Biochemist: What is the target, and where does the antibody sit?

Structural biologist: It is a phage portal protein from Paenibacillus, possibly just one domain. The site spans strands and loops, with one helix contributing. All structures and binding effects here are predictions; no binder has been made or tested.

Biochemist: The target sequence is: MISEDIKSGMLARLEELEPGYGRYNEQMPGDAQKPAFLVSLVDSTQQKEINRRYRRSMTFAIQFFPDPGSLTQRADCLRMGERLYSQLECVVSDNILYRGSGMKYEVVDEELQFNISFSIRLIHEQETVPSLMETIEQEGHIR

The starting Fv, numbered sequentially along its heavy chain (HC) and light chain (LC), is: VH: QVQLQESGAELVRPGASVKLSCKASGYTFDIYLINWVKQRPGQGLEWIGNIVHVNGKTNYNQKFKDKATLTVDKSSNTAYIQLSSPTSEDSAVYYCTRQDFEYFYWGQGTTLTVSA VL: DIQLTQSPALMSASPGEKVTMTCSASSSVVDIYWYQQKPRSSPKPWIYLTSNLASGVPARFSGSGSGTSYSLTISSMEAEDAATYYCQQQRGATLTFGGGTKLELK

Computed backbone of the complex, before any changes:
């Protein structure tokens, strides 16, 4: 699934940025150690284009939970938000490049809420899935 | 502004391992791909594989999986291709191309000649 | 694997003639890239994403197509356009090249 590939790329990038922080896909345990990131798919839309081409746009949320022992949690979140702007312009998964766009963040209750989108062009979406899924995955360059 | 500088022409005997280099300069993102492409004399272009600069992850054309080894030295922005057990079939020009999303920047090519 | 078949393999055109060459894919692809290569030179990006001209490419060149059928057109042949043209596609991380069309000046 393309959305899982993109999340995998983002999680790998977050590991490079902060190897010691927790990283979670879609769900975070109540006792998860902080600081941590939680990455989730927020929205997926698909628009038909001409000649059997489709554009799929996917928006992801990255929540950052700062160290609860930090005396500067809001500043830590603001700093992280700025780092994510520069560090998520491109992610890679299985040697496919994905371009991030539509980035924004806010800090709410000492937690960072960061949003990022990826837009993928697809061709020939059909109701029978297995062979079309292979085609979609192989053509996953972001514009 | 992106420039690729490849190693010079090589003449090798069959079986002698060879390593070609491709140095990127001009602008450095740490997430890009280096593709390697083979062109035999009078023949077309054949994709060998690629490597992710930031983490060294490789993806190979199945035909070249046992022939080519791709590596990267991240600190020098240099990618390498090593050809094992060369034969005359490996005599070709080898191109590196840097991929930044929809753009491909090509090196000048390195001629490899494997003596008979 | 996607196979790209270029037609014709060899063609000639006089100055001023319209030139069209094709690239056919074994299954649908999203986009085709085109490269121009002259003897003893590296391939040069010519057309990217099916229809966009690379920097410095003359406006007489155009690209079109969708699905499995793509073409490169020169509206009016010039002597400097004599070269071999390759098409390329990318599926996931895998690149595939066509066999080339050699365009000669008549």
């Amino acid at each position: 699934m393309i959305s899982e590939d993109i999340k995998s790329g983002m999680l790998a990038r977050l590991e490079e940025l902060e190897p010691g922080y927790g990283r979670y896909n879609e769900q975070m345990p109540g006792d998860a150690q902080k600081p941590a990131f939680l990455v989730s798919l927020v929205d997926s839309t698909q628009q038909k284009e001409i000649n059997r081409r489709y554009r799929r746009s996917m928006t992801f949320a990255i929540q950052f939970f700062p160290d609860p022992g930090s005396l500067t949690q809001r500043a830590d979140c603001l700093r992280m938000g700025e780092r994510l702007y520069s560090q998520l312009e491109c992610v890679v998964s299985d040697n496919i490049l994905y371009r991030g766009s539509g980035m924004k963040y806010e800090v709410v209750d000492e937690e960072l809420q960061f949003n990022i989108s990826f837009s993928i062009r697809l061709i020939h979406e059909q109701e029978t899935v297995p062979s079309l899924m292979e085609t979609i995955e192989q053509e996953g360059h972001i514009r | 502004q992106v420039q690729l500088q490849e190693s010079g022409a090589e003449l090798v005997r069959p079986g002698a391992s060879v390593k070609l280099s491709c140095k990127a300069s001009g602008y450095t993102f740490d997430i890009y791909l280096i593709n390697w492409v083979k062109q035999r004399p009078g023949q077309g272009l054949e994709w060998i594989g690629n490597i992710v600069h930031v983490n060294g992850k490789t993806n190979y054309n199945q035909k070249f999986k046992d022939k080519a080894t791709l590596t990267v030295d991240k600190s020098s922005n240099t990618a390498y291709i090593q050809l094992s057990s060369p034969t005359s079939e490996d005599s070709a020009v080898y191109y590196c191309t840097r991929q930044d999303f929809e753009y491909f920047y090509w090196g000048q090519g390195t001629t490899l000649t494997v003596s008979a | 694997d996607i196979q790209l078949t270029q037609s014709p393999a060899l063609m000639s055109a006089s100055p001023g003639e319209k030139v069209t060459m094709t690239c056919s894919a074994s299954s649908s692809v999203v986009d085709i890239y085109w490269y121009q290569q002259k003897p003893r030179s590296s391939p040069k990006p010519w057309i990217y994403l099916t229809s966009n001209l690379a920097s410095g490419v003359p406006a007489r060149f155009s690209g079109s197509g969708s699905g499995t059928s793509y073409s490169l057109t020169i509206s009016s042949m010039e002597a400097e356009d004599a070269a071999t043209y390759y098409c390329q596609q990318q599926r996931g991380a895998t690149l595939t090249f066509g066999g080339g069309t050699k365009l000669e000046l008549k």

What does leucine in place of HC Lys57 do?

Structural biologist: It is predicted to destabilize the complex severely. This CDR-H2 lysine forms a salt bridge with target Asp94 and a backbone hydrogen bond to Asn95. Leucine has no charge to offer, which may explain why no reliable pose emerges.

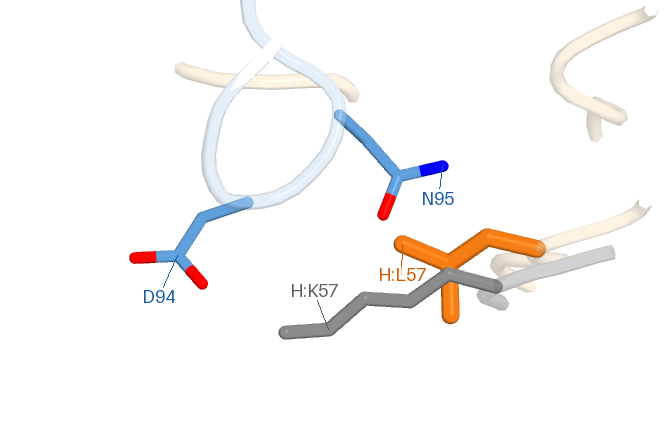
Leucine in place of HC Lys57 near target Asp94 and Asn95, with the old side chain gray, the new orange and target residues blue. These views use one predicted model apiece and draw its polar contacts as dashes; the text goes by what most predictions agree on, which may be fewer bonds.

Biochemist: What about tyrosine for HC Asp30, valine for HC Phe101 and methionine for LC Ala93?

Structural biologist: That design comes out far behind in the prediction. The originals respectively pair with target Arg13, cover Cys90, Leu97, Tyr98 and Arg99, and touch Asn95. Shrinking the CDR-H3 phenylalanine could be costly, but the new pose is uncertain and no substitution can be singled out.

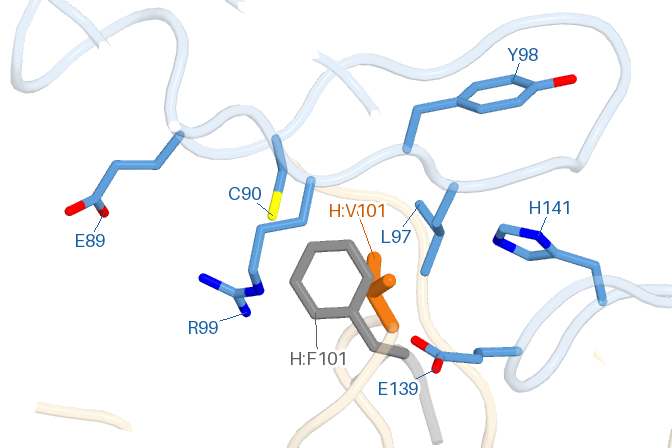
Valine in place of HC Phe101, with target Cys90, Leu97, Tyr98 and Arg99.

Biochemist: And serine for HC Leu33, aspartate for HC Phe101 and tyrosine for LC Arg91?

Structural biologist: The calculation strongly disfavors them and gives no dependable placement. Two hydrophobic contacts with target Leu97 are exchanged for polar groups, and Arg91's salt bridge to target Glu139 becomes impossible. Any of these might contribute.

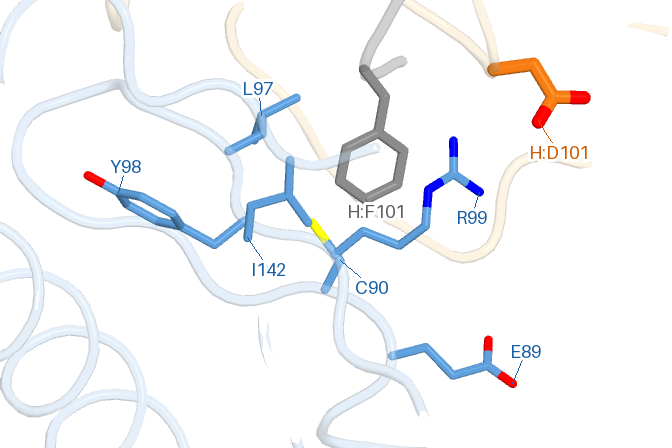
Aspartate in place of HC Phe101, overlaid on the earlier pose with target Cys90, Leu97 and Arg99.

Biochemist: Take phenylalanine in place of HC Leu33, alone.

Structural biologist: It is predicted to diminish binding sharply. In CDR-H1, leucine nestles against target Asn95 and Leu97. A rigid ring probably doesn't fit there, though the model cannot settle on a pose.

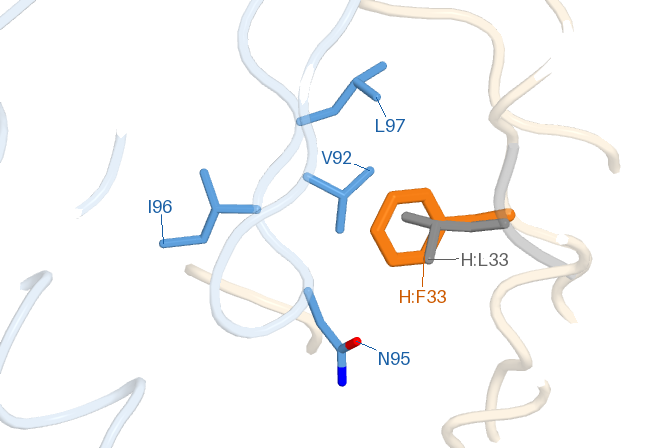
Phenylalanine in place of HC Leu33, with target Asn95 and Leu97.

Biochemist: How about threonine for LC Val29 and leucine for LC Val30, in CDR-L1?

Structural biologist: The pair is predicted to boost binding, and becomes the best design so far. Position 29 only grazes the target, before and after. Leu30 keeps valine's packing against target Arg121 and Ile123, loses Glu139, and adds packing and a backbone hydrogen bond with Arg53. Its longer reach may help, but neither substitution is assessed alone.

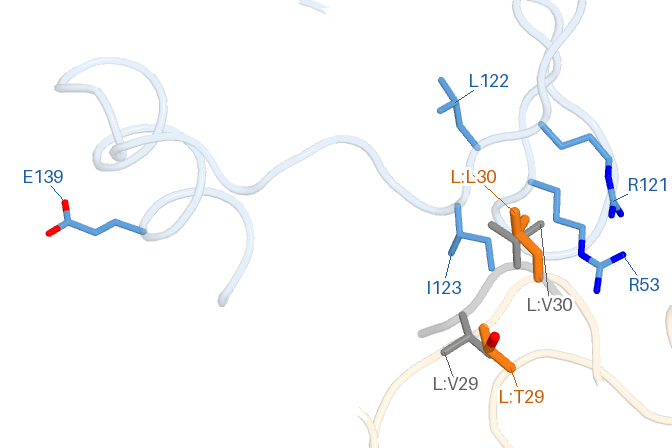
Threonine and leucine in place of LC Val29 and Val30, with target Arg53, Arg121 and Ile123.

Biochemist: From there, leucine in place of LC Thr29?

Structural biologist: The prediction is essentially level, so threonine stays. A light touch on target Arg53 and Ile123 becomes a backbone hydrogen bond to Arg53. New packing appears at target Glu137, Gly140 and His141, but HC Glu102 loses its salt bridge to Arg99, perhaps cancelling the gains.

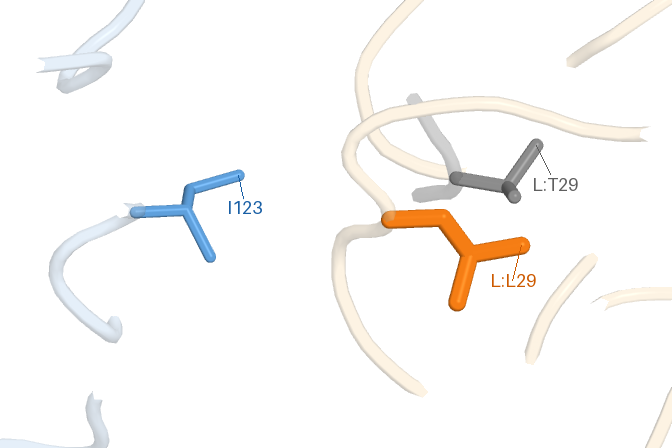
Leucine in place of LC Thr29, beside target Ile123.

Biochemist: What does tryptophan in place of HC Val52 give?

Structural biologist: A design far inferior by the score, with no trustworthy pose. This CDR-H2 valine lies against target Val92 and Asn95, where an indole likely lacks room.

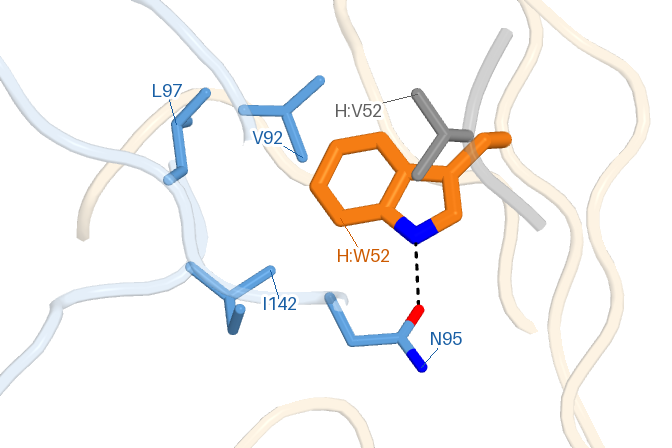
Tryptophan in place of HC Val52, with target Val92 and Asn95.

Biochemist: And restoring valine in place of LC Thr29?

Structural biologist: The calculation has no real preference, and threonine remains. Valine also replaces the glancing contacts with a backbone hydrogen bond to target Arg53, which requires no particular side chain.

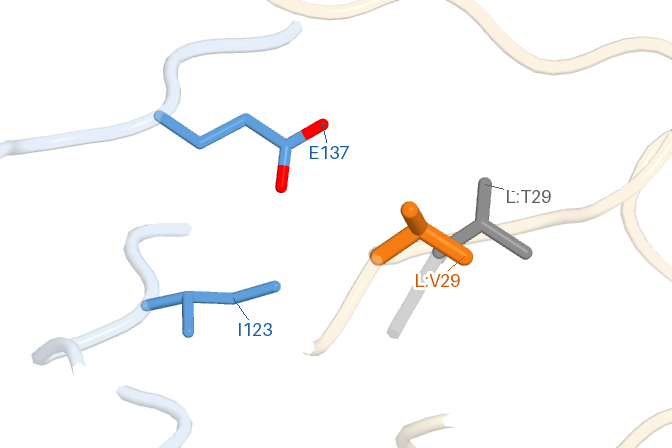
Valine in place of LC Thr29, with target Ile123 and Glu137.

Biochemist: Suppose phenylalanine replaces HC Val52 and tyrosine replaces LC Leu30.

Structural biologist: Together they are predicted to destabilize the complex greatly, leaving its geometry unresolved. Rings replace aliphatic groups that rest on target Val92 and Asn95, and on Arg53, Arg121 and Ile123. Crowding at 52 would echo the tryptophan result, but tyrosine's share is unknown.

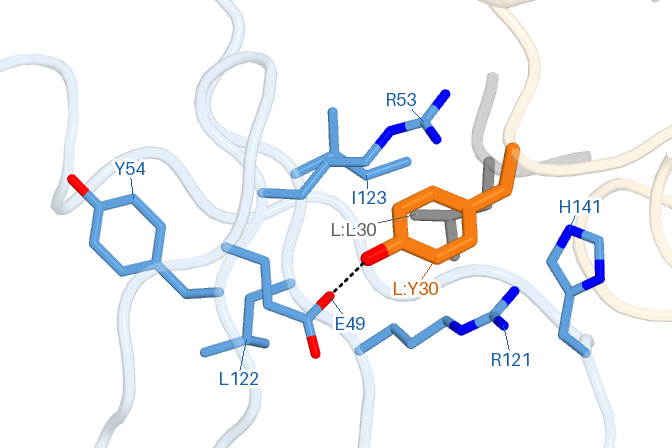
Tyrosine in place of LC Leu30, with target Arg53, Arg121 and Ile123.

Biochemist: What of leucine for HC Asn50, glutamate for LC Asp31 and histidine for LC Ala93?

Structural biologist: They are heavily disfavored by the calculation, with no convincing pose. Asn50 hydrogen-bonds to target Asn95, which leucine's side chain cannot do, and histidine adds bulk where alanine touches that same residue. Glutamate keeps the charge that pairs Asp31 with target Arg121, but is longer. Their effects can't be separated.

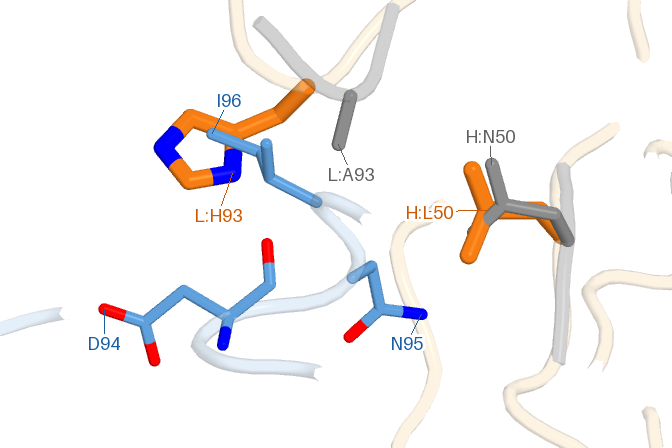
Histidine in place of LC Ala93 and leucine in place of HC Asn50, overlaid on the earlier pose near target Asn95.

Biochemist: Consider threonine for HC Val54, valine for LC Thr29 and serine for LC Arg91.

Structural biologist: This comes out ahead in the prediction and is now the best design so far. Position 54 goes from brushing target Arg13 and Glu16 to brushing only Glu16. Arg91 has no persistent contact by this stage, nor does serine. Val29 makes its backbone bond to target Arg53, but alone that substitution changes little. The contacts don't explain the gain.

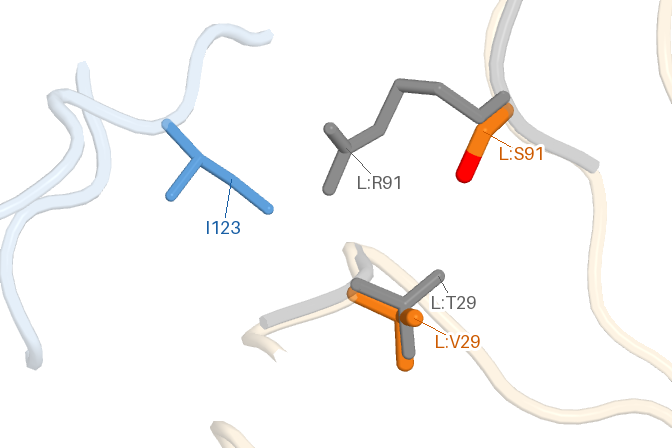
Valine in place of LC Thr29 and serine in place of LC Arg91, with target Ile123.

Biochemist: And alanine in place of HC Val52?

Structural biologist: Predicted binding hardly moves, so valine is kept. Packing against target Val92 and Asn95 fades, and HC Asp30 nears the like-charged target Glu16. Possibly compensating, HC Thr54 hydrogen-bonds to Glu16 and HC Lys57 packs against target Asp94.

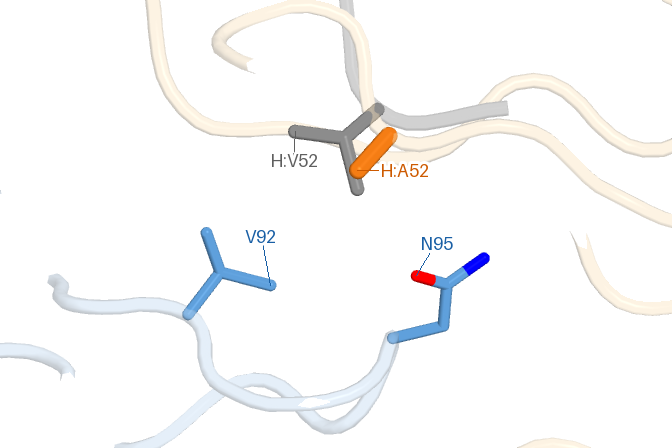
Alanine in place of HC Val52, with target Val92 and Asn95.

Biochemist: How do isoleucine for HC Leu33 and glycine for LC Ala93 fare?

Structural biologist: They roughly tie by the score and aren't carried forward. Isoleucine, the same size as leucine, preserves the packing on target Asn95 and Leu97. Glycine merely skims Asn95 and Ile96, and LC Val29 loses its bond to target Arg53.

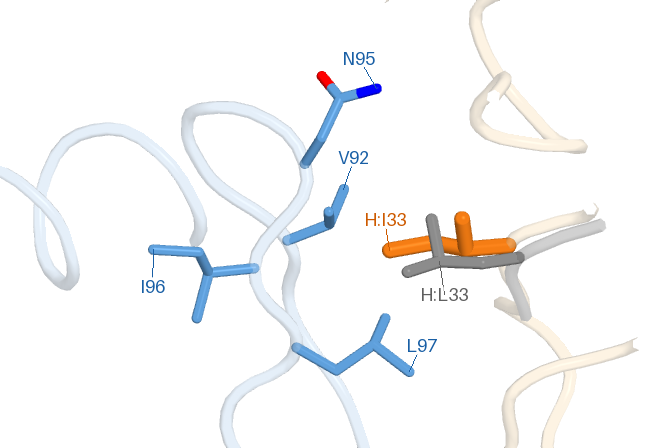
Isoleucine in place of HC Leu33, with target Asn95 and Leu97.

Biochemist: What about asparagine in place of HC Phe29?

Structural biologist: It is predicted to stabilize the complex and is retained. Phenylalanine has no lasting target contact, asparagine just grazes target Arg13, and LC Ser28 loses a hydrogen bond to target Arg52. That doesn't account for the improvement; CDR-H1 may settle differently.

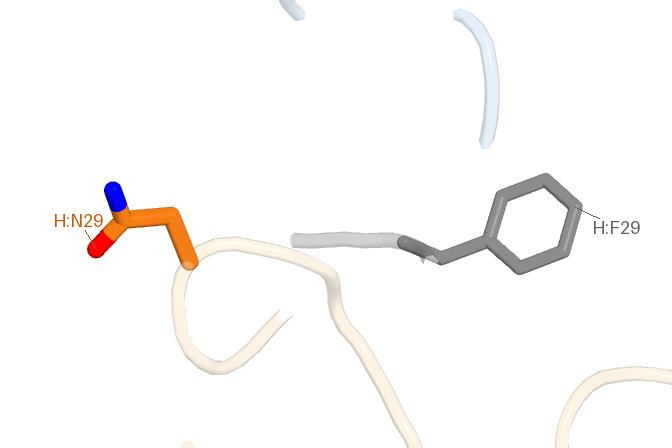
Asparagine in place of HC Phe29, with the old binder overlaid on the new pose.

Biochemist: Which design is best overall?

Structural biologist: That one, far superior to the start by the score, with a confidently modelled interface. It carries HC Asn29 and Thr54, and LC Val29, Leu30 and Ser91: VH: QVQLQESGAELVRPGASVKLSCKASGYTNDIYLINWVKQRPGQGLEWIGNIVHTNGKTNYNQKFKDKATLTVDKSSNTAYIQLSSPTSEDSAVYYCTRQDFEYFYWGQGTTLTVSA VL: DIQLTQSPALMSASPGEKVTMTCSASSSVLDIYWYQQKPRSSPKPWIYLTSNLASGVPARFSGSGSGTSYSLTISSMEAEDAATYYCQQQSGATLTFGGGTKLELK

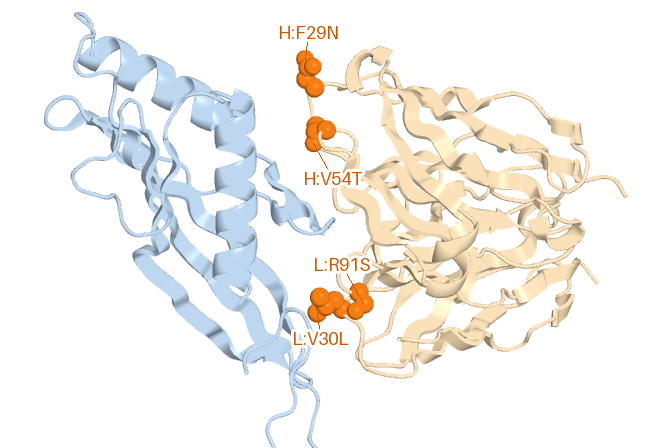
The final complex, target pale blue and binder pale orange, with side chains that differ from the start as orange spheres.

Biochemist: So what does this target want?

Structural biologist: The predictions favor hydrophobic cover for target Cys90, Val92 and Leu97, from HC Ile31, Phe101, leucine or isoleucine at 33, and valine or alanine at 52. Target Asn95 takes a hydrogen bond from HC Asn50, with a small residue at LC 93 alongside.

The favored designs pair HC Lys57 with target Asp94, HC Glu102 with Arg99, and LC Asp31 with Arg121, though only the lysine is varied alone. LC Leu30 lies against target Arg121 and Ile123 and bonds to Arg53, while LC 29 tolerates threonine, valine or leucine.

The calculations argue against aromatic bulk at HC 33 or 52 and against losing the charge at HC 57. Replacing HC Phe101 or Asn50 also looks risky, although that evidence comes only from combined substitutions.